# A minibinder against the hydroxylase Tgr7_2199, mutation by mutation

The target was the PKHD-type hydroxylase Tgr7_2199 from Thioalkalivibrio sulfidiphilus, and the binder was a 79-residue protein with three helices.

Target sequence: MLLTIPELLDAAQLAEIRRLLADAPFTDGRYSAGADARRVKHNEEVDPSDTRVRALNQLVLMPLYRHETFQAAALPRKLSGAFFARYLPGMQYGAHVDDPVMGPEGGRYRTDVSVTVFIGEPQSYEGGELVVETDFGEQQVKLPAGHAVIYPSSSLHRVSPVTGGERLVAVAWAESMVRDPARRQMLYELYQVHEALRRDNPDAEVTRRAGHVRANLMRMWADV

Starting binder sequence: MTREERYLQFFIELLEDVEDLDGISQEEIKEYREEFAEFVKEVRDEDDPFEPPPTPAELREMFAYYFYKALDKLEEERR

In silico complex, binder last:
Amino acid sequence: MLLTIPELLDAAQLAEIRRLLADAPFTDGRYSAGADARRVKHNEEVDPSDTRVRALNQLVLMPLYRHETFQAAALPRKLSGAFFARYLPGMQYGAHVDDPVMGPEGGRYRTDVSVTVFIGEPQSYEGGELVVETDFGEQQVKLPAGHAVIYPSSSLHRVSPVTGGERLVAVAWAESMVRDPARRQMLYELYQVHEALRRDNPDAEVTRRAGHVRANLMRMWADV
Amino acid sequence: MTREERYLQFFIELLEDVEDLDGISQEEIKEYREEFAEFVKEVRDEDDPFEPPPTPAELREMFAYYFYKALDKLEEERR
């Protein structure tokens, strides 16, 4: 399931993130990639040991963690640290799937859900579309600053070449309580059904039944 | 102590005498990174001398993870 999260970050959060990134030390982005991804990755990332990264993580990951749609759709058990990536003209990320397990010794996580948070405005750069392969063809994603997109990390995806300006994003992963992307999608759709029923018919038996089914499917499928 | 506990304890001991945890310089970070890299090599060699040495990418991720975890813990304790 490919899902947009509009306005994850407000203008003040974006301004502070941009201020911190203005002088941040960007290095070769291949350091965060596994062997297969390294062959097709051409971008830069902020050194994760830089002192600004702690504040940057709080600015991005806290709004994400608190977001109701993200919680309902990703069902996160664990969030990675954010990686702050930059694509200058001539940079790109060829087609790949993400490494299935990432993180340092003692802090490893499955990469069940990929998160991209857009920091630059779409009209400030040329090319640089996130392209995700789905069952129904390719989906191109180039969102306004402060928006995010989530999708299964098992999806084949790429970043098209940047030919002008600068693509600036934060990338993170969620380890989900529910590994199967089809089950996550069914739980999210049932969440939406239940929310609509609660809004329209809060005391109806059908509303209670929808909630009970979702709760019991979560009980059957979640790993914690 | 597990390896993970040893890595965290390394930074706790390194930082416990630092008065301004928000004022750690980039040069100090570089020094801590070098010291931590040597510590990781020693810990791995003690546990299993046939284990490959850590890669630079591994060390950068481990540093970021344990250094900031130690900072969070010390800041909580100093409240």

The site on the target was made largely of loops and helices. One stretch held Pro25, Thr27, Tyr31 and Ser32, with Arg38 further along. Another ran through a loop from Asp47 to Asp50 into a helix bearing Thr51, Val53 and Arg54. A separate loop contributed Pro104, Glu105, Gly106 and Gly107.

All structures and binding outcomes described here came from computational prediction, and none was measured. Each candidate was made from the current lead, the best design up to that point, and compared with it. The starting design, which could not be placed on the target with confidence, was the first lead.

## The binder's helices and their surroundings

Candidate 1 combined Glu61Tyr and Glu75Asp, and was expected to leave affinity about where it was. Both mutations lay in the binder's third helix, one exchanging an acid for an aromatic ring and the other shortening an acid by one carbon. Neither design had a reliable binding mode, so no contacts could be compared. The starting design stayed the lead.

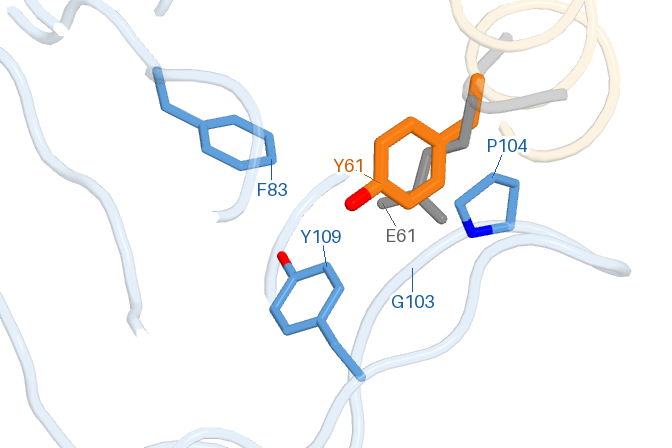
Binder mutation Glu61Tyr near target Phe83, Gly103, Pro104 and Tyr109, with the old side chain in gray, the new one in orange and target residues in blue. In every panel, a dashed line is a polar contact in that particular model; a bond that most other predictions lack is treated as absent in the text.

Candidate 2 carried Glu58Tyr and Glu61Phe, a pair expected to reduce affinity. Two negative charges about a turn apart on the third helix gave way to aromatic rings. Such rings generally help when they find a surface to bury against, but the placement remained uncertain and offered no explanation for the loss. The pair was dropped.

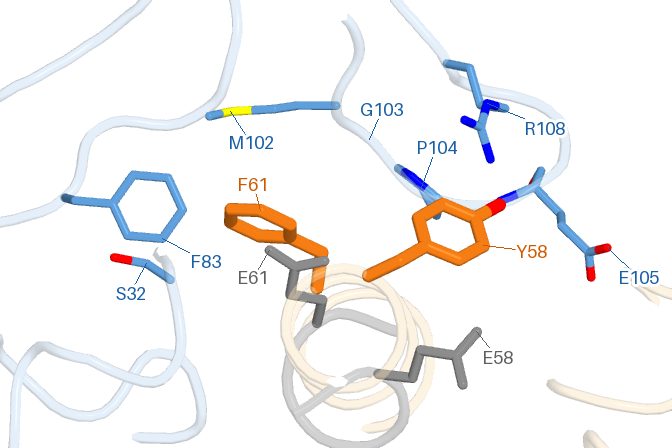
Binder mutations Glu61Phe and Glu58Tyr with target Ser32, Phe83, Met102 to Glu105, and Arg108.

Gln26Asp, Arg33Phe and Glu75Asp made up candidate 3, and together they were expected to lower affinity. The first two made the binder's second helix more negative by adding an acid and removing a base. That may have been a poor match for a site containing target Asp47 and Asp50, although no dependable pose supported the idea. The lead was unchanged.

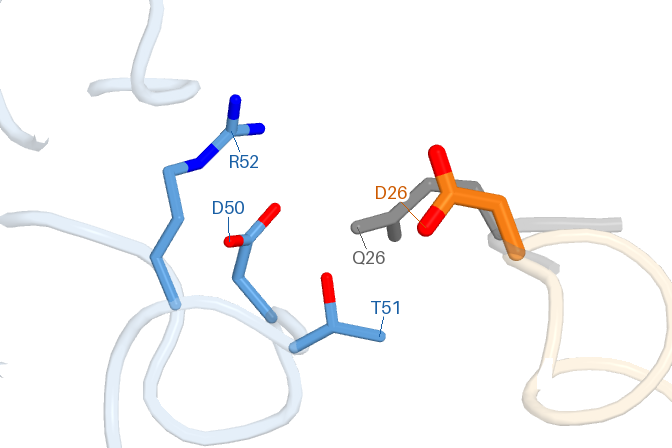
Binder mutation Gln26Asp with target Asp50, Thr51 and Arg52.

## Target Tyr31 and the loop around Glu105

Candidate 4 introduced Phe50Asp and Ala57Leu, which were expected to enhance affinity. The binder now settled into a credible position, with Leu57 on its third helix resting against target Tyr31. Leucine reaches further than alanine and offers a nonpolar surface suited to an aromatic ring. Binder Asp50, in a loop, made no lasting contact with the target, though a polar residue may have suited that loop better than phenylalanine. Neither mutation was tried alone, so the credit could not be divided. Both were carried forward in the new lead.

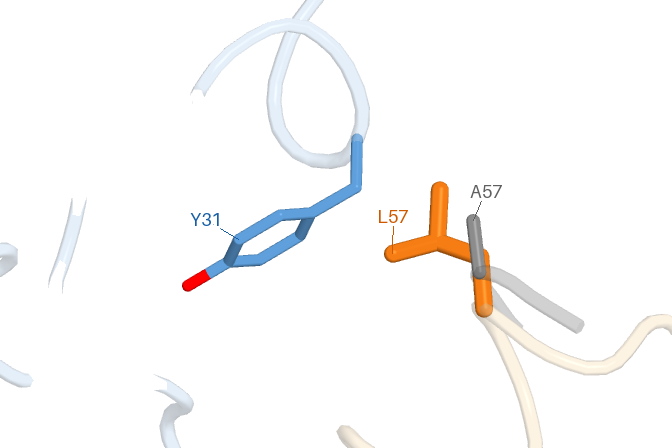
Binder mutation Ala57Leu with target Tyr31.

With Arg3His and Tyr65Thr, candidate 5 was expected to lose affinity. In the current lead, Arg3 on the first helix formed a salt bridge with target Glu105, while Tyr65 on the third helix lay across target Pro104, Gly106 and Gly107. Glycines leave the backbone accessible to a flat ring, and the small threonine would cover much less of it. Histidine, being shorter than arginine and mostly neutral, is a poorer partner for glutamate. Either change could explain why the candidate no longer had a well-defined pose, and neither was kept.

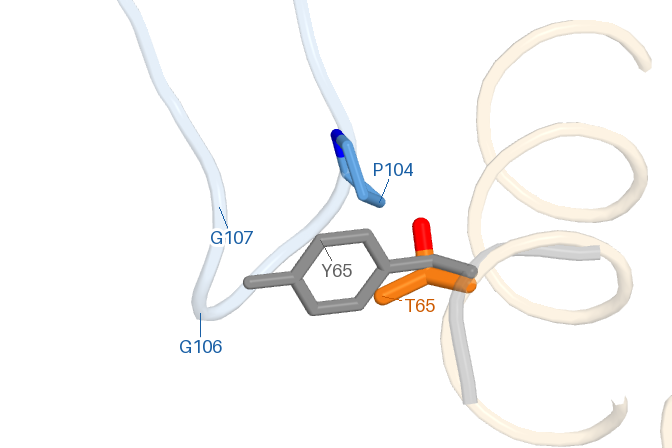
Binder mutation Tyr65Thr with target Pro104, Gly106 and Gly107.

Candidate 6 paired Glu61Trp with Tyr68Glu, and little change in affinity was expected. Binder Glu61 had only grazed target Phe83, Gly103 and Pro104, whereas the large tryptophan pressed against these and Met102. Further along the third helix, Glu68 still leaned on target Arg54 but lacked the hydrogen bond that tyrosine had made to the backbone of target Asp50. Elsewhere, binder Gln26 gained a hydrogen bond to target Asp50 and binder Leu57 met target Arg30, while binder Glu4 came close to the like charge of target Glu105. Gains and losses may have cancelled, and the current lead stood.

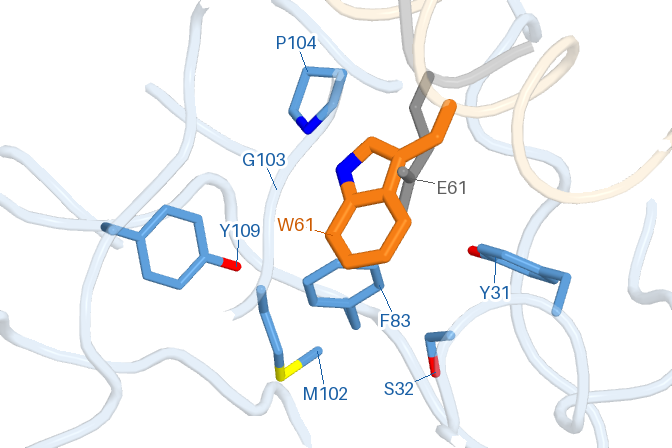
Binder mutation Glu61Trp with target Tyr31, Ser32, Phe83, Met102 to Pro104, and Tyr109.

Arg33His and Arg44Tyr, the mutations of candidate 7, were expected to reduce affinity. Both arginines sat on the binder's second helix. Arg33 had formed a salt bridge with target Asp47 and a hydrogen bond with target Ser49, and Arg44 had paired with target Glu105. Without them the binder's position became uncertain, plausibly because neither replacement offered a dependable positive charge to these acidic loops. The lead retained both arginines.

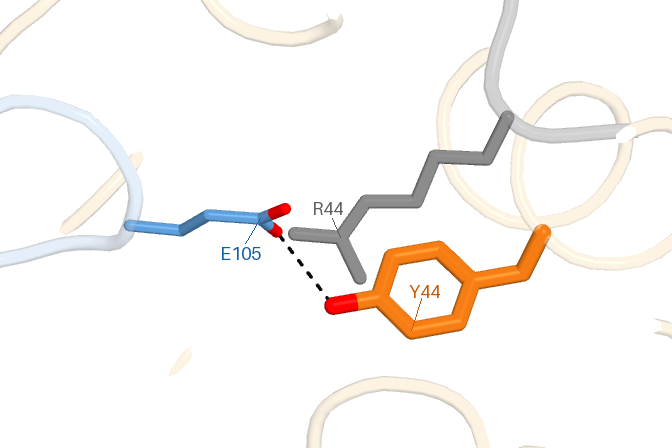
Binder mutation Arg44Tyr with target Glu105.

## The target segment from Asp47 to Arg54

Candidate 8 brought in Glu61Gln and Tyr68Gln, and enhanced affinity was expected. Binder Gln68 gave up tyrosine's contact with target Arg54 but kept the hydrogen bond to the Asp50 backbone, added one to the backbone of target Pro48 and nestled against target Val53. A flexible amide can both donate and accept hydrogen bonds, which suits exposed loop backbone. Binder Gln61 shed a negative charge and only brushed target Tyr31 and Pro104.

Other contacts shifted too. Binder Asp22 gained a backbone hydrogen bond to target Thr51 and a salt bridge with target Arg54, binder Ile24 replaced Ile29 against that threonine, and binder Tyr7 lost its hold on target Glu105. The benefit could have come from either glutamine or from this wider adjustment. The candidate became the current lead.

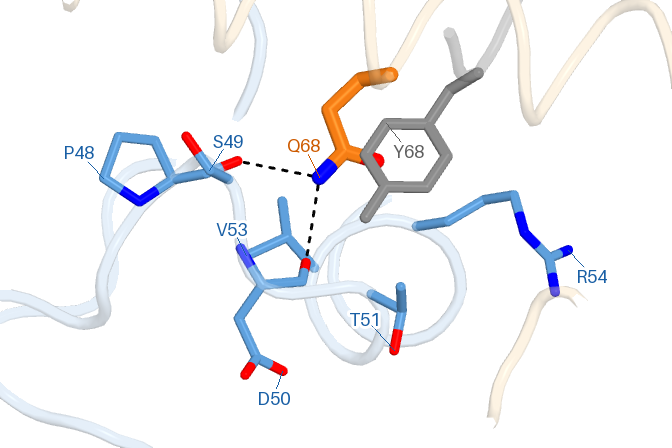
Binder mutation Tyr68Gln with target Pro48 to Thr51, Val53 and Arg54.

Candidate 9 contained Pro54Leu, Glu75Asp and Glu77Arg, and its expected affinity was about the same as the lead's. Binder positions 54, in a loop, and 77, in the third helix, had no persistent target contact before or after. Binder Asp75 preserved the salt bridge to target Arg54 but lost the longer glutamate's snug fit against it. Among other shifts, binder Arg60 reached target Tyr31 and Asp47, while binder Asp72 drew away from target Arg54. The exchanges seemed to balance, and the mutations were not carried forward.

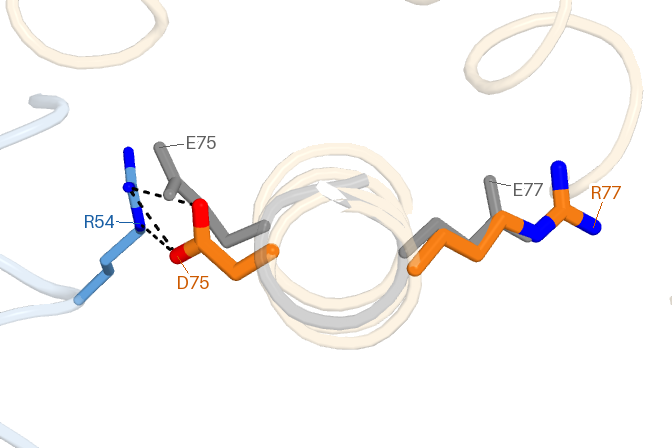
Binder mutations Glu75Asp and Glu77Arg with target Arg54.

In candidate 10, Gln26Tyr and Pro49Gly were expected to have no appreciable effect on affinity. Binder Tyr26 stayed against target Pro25, as glutamine had, but now lay against target Asp47 and hydrogen-bonded to it instead of Asp50. Binder loop position 49 made no steady contact either way. Binder Tyr7 regained target Glu105, while several close contacts disappeared, including binder Gln68 with target Val53. One set of interactions had apparently been traded for a comparable set, and the lead remained.

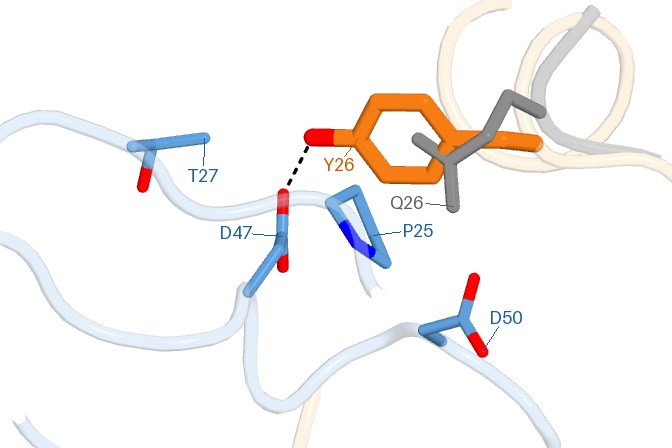
Binder mutation Gln26Tyr with target Pro25, Thr27, Asp47 and Asp50.

## Behind the contact surface

Candidate 11 made three conservative mutations, Phe11Leu, Ile12Val and Thr55Ser, which were expected to enhance affinity. Binder positions 11 and 12 lay in the first helix and position 55 in a loop. None engaged the target consistently before or after, so their contacts did not explain the gain. Smaller side chains might have altered how the binder's helices fitted together, but that was conjecture. All three passed into the new lead.

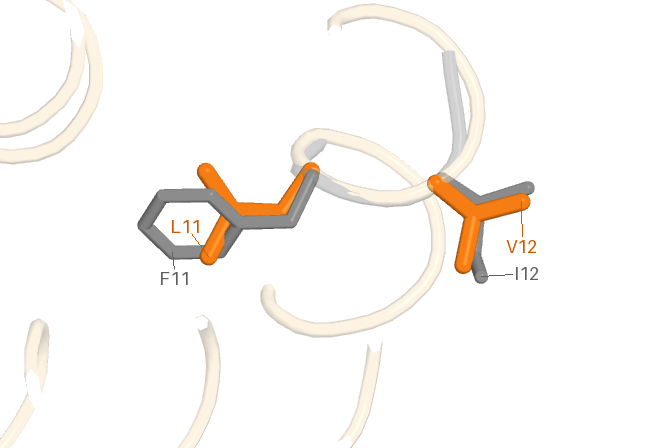
Binder mutations Phe11Leu and Ile12Val, with no target residue near enough to be drawn.

## The face of the third helix and its neighbors

Candidate 12 combined Arg3Asn with the reversion Gln68Tyr, and was expected to reduce affinity sharply. In the current lead, binder Arg3 paired with target Glu105, and binder Gln68 held the backbone of target Pro48 and Asp50 while touching Val53. The candidate had no trustworthy pose. Tyr68 had been compatible with a defined pose in an earlier lead, and both candidates lacking Arg3 lost theirs, which cast suspicion on the missing charge without isolating it. Both mutations were discarded.

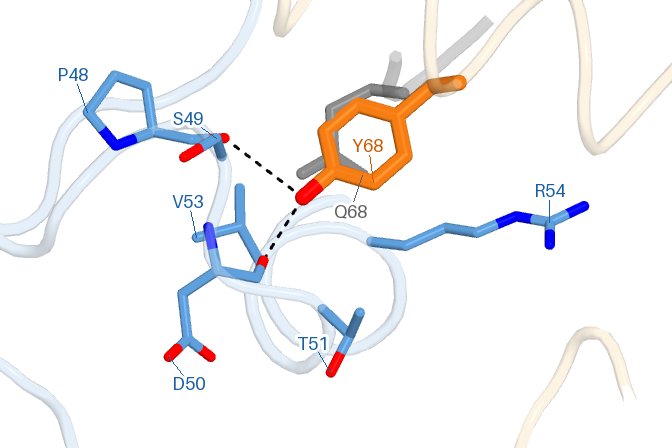
Binder mutation Gln68Tyr with target Pro48 to Thr51, Val53 and Arg54.

For candidate 13, with Gln61Ile and Glu75Asp, a large drop in affinity was expected. By this stage binder Gln61 hydrogen-bonded to the backbone of target Tyr31, and binder Glu75 lay along target Arg54 in a salt bridge. After the mutations, the binder could not be positioned reliably. Since Glu75Asp had been tolerated in candidate 9, isoleucine was the likelier cause, though this was unproven. Its side chain cannot form hydrogen bonds and branches close to the backbone. Bulk alone seemed an unlikely reason, as tryptophan had been accommodated here earlier. The current lead was kept.

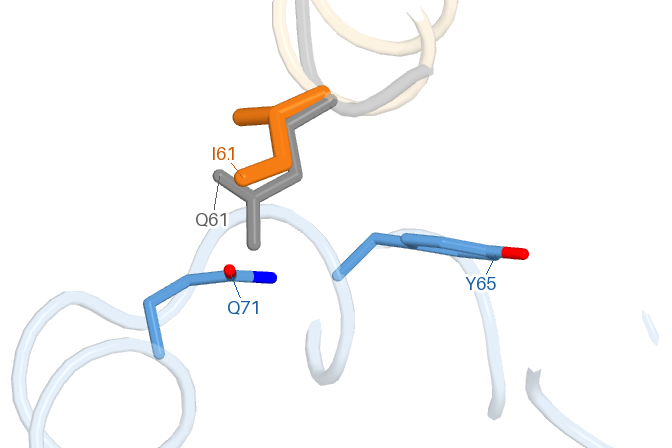
Binder mutation Gln61Ile, with the old binder laid onto the new pose, near target Tyr65 and Gln71.

Arg60Asn and Asp72Glu left the expected affinity of candidate 14 essentially unchanged. Binder Arg60 had formed a salt bridge with target Asp47, whereas the shorter, neutral asparagine found no stable partner on the target. Binder Glu72 rested on target Arg54 as aspartate had. New contacts, including a salt bridge from binder Glu58 to target Arg108, may have offset the lost charge pair and other losses, such as binder Tyr65 against target Gly106. Neither mutation was adopted.

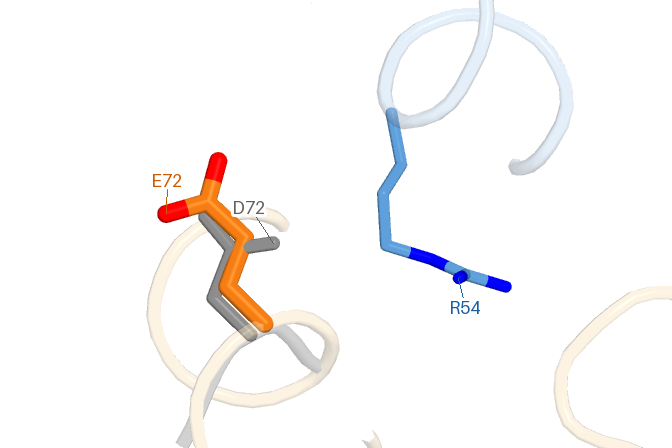
Binder mutation Asp72Glu with target Arg54.

Candidate 15 carried Gln26His and Gln68Ser, which were expected to reduce affinity greatly. Binder His26 still touched target Pro25 but lost the hydrogen bond to target Asp50. Binder Ser68 merely skimmed target Arg54, apparently too short to reach the Pro48 and Asp50 backbone or Val53. Binder Asp72 and Glu75 also ceased to lie against target Arg54. New contacts from binder Tyr7 and Ile29 evidently did not compensate. Both mutations removed hydrogen bonds to the same target loop, so neither could be blamed alone, and the lead stayed as it was.

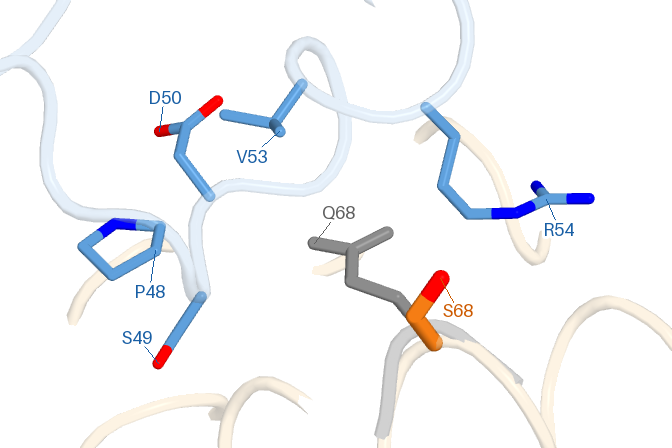
Binder mutation Gln68Ser with target Pro48, Ser49, Asp50, Val53 and Arg54.

## The whole interface

The best design overall was candidate 11, which carried Phe11Leu, Ile12Val, Phe50Asp, Thr55Ser, Ala57Leu, Glu61Gln and Tyr68Gln. Together these were expected to enhance affinity greatly over the start, although the interface was predicted with only moderate confidence.

Final binder sequence: MTREERYLQFLVELLEDVEDLDGISQEEIKEYREEFAEFVKEVRDEDDPDEPPPSPLELRQMFAYYFQKALDKLEEERR

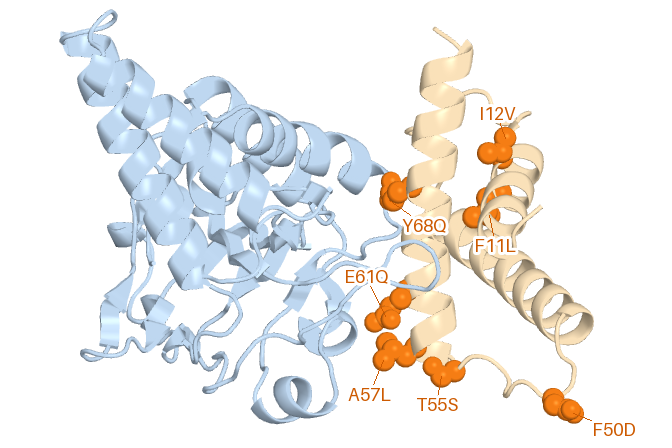
The whole final complex, with the target in pale blue, the binder in pale orange and side chains that differ from the start as orange spheres.

The predictions favored a binder whose third helix carried much of the interface. That helix offered a nonpolar Leu57 to target Tyr31, an aromatic Tyr65 to the target's Pro104 to Gly107 loop, and glutamines at 61 and 68 to exposed target backbone. Around it, the favored charges complemented the target's: binder Arg3 and Arg44 faced target Glu105, binder Arg33 reached the Asp47 to Ser49 stretch, and binder acids at 22, 72 and 75 met target Arg54. At binder position 26, glutamine and tyrosine each hydrogen-bonded to a target aspartate and fared comparably.

The predictions disfavored candidates that removed binder arginines 3, 33 or 44, shrank Tyr65 or Gln68, put isoleucine at 61, or put aspartate or histidine at 26. Binder Arg60 appeared more dispensable, aromatic rings at 61 brought no predicted gain, and smaller side chains away from the interface were favored as a group. Because every candidate carried several mutations, these preferences were firmer for the combinations than for any single residue.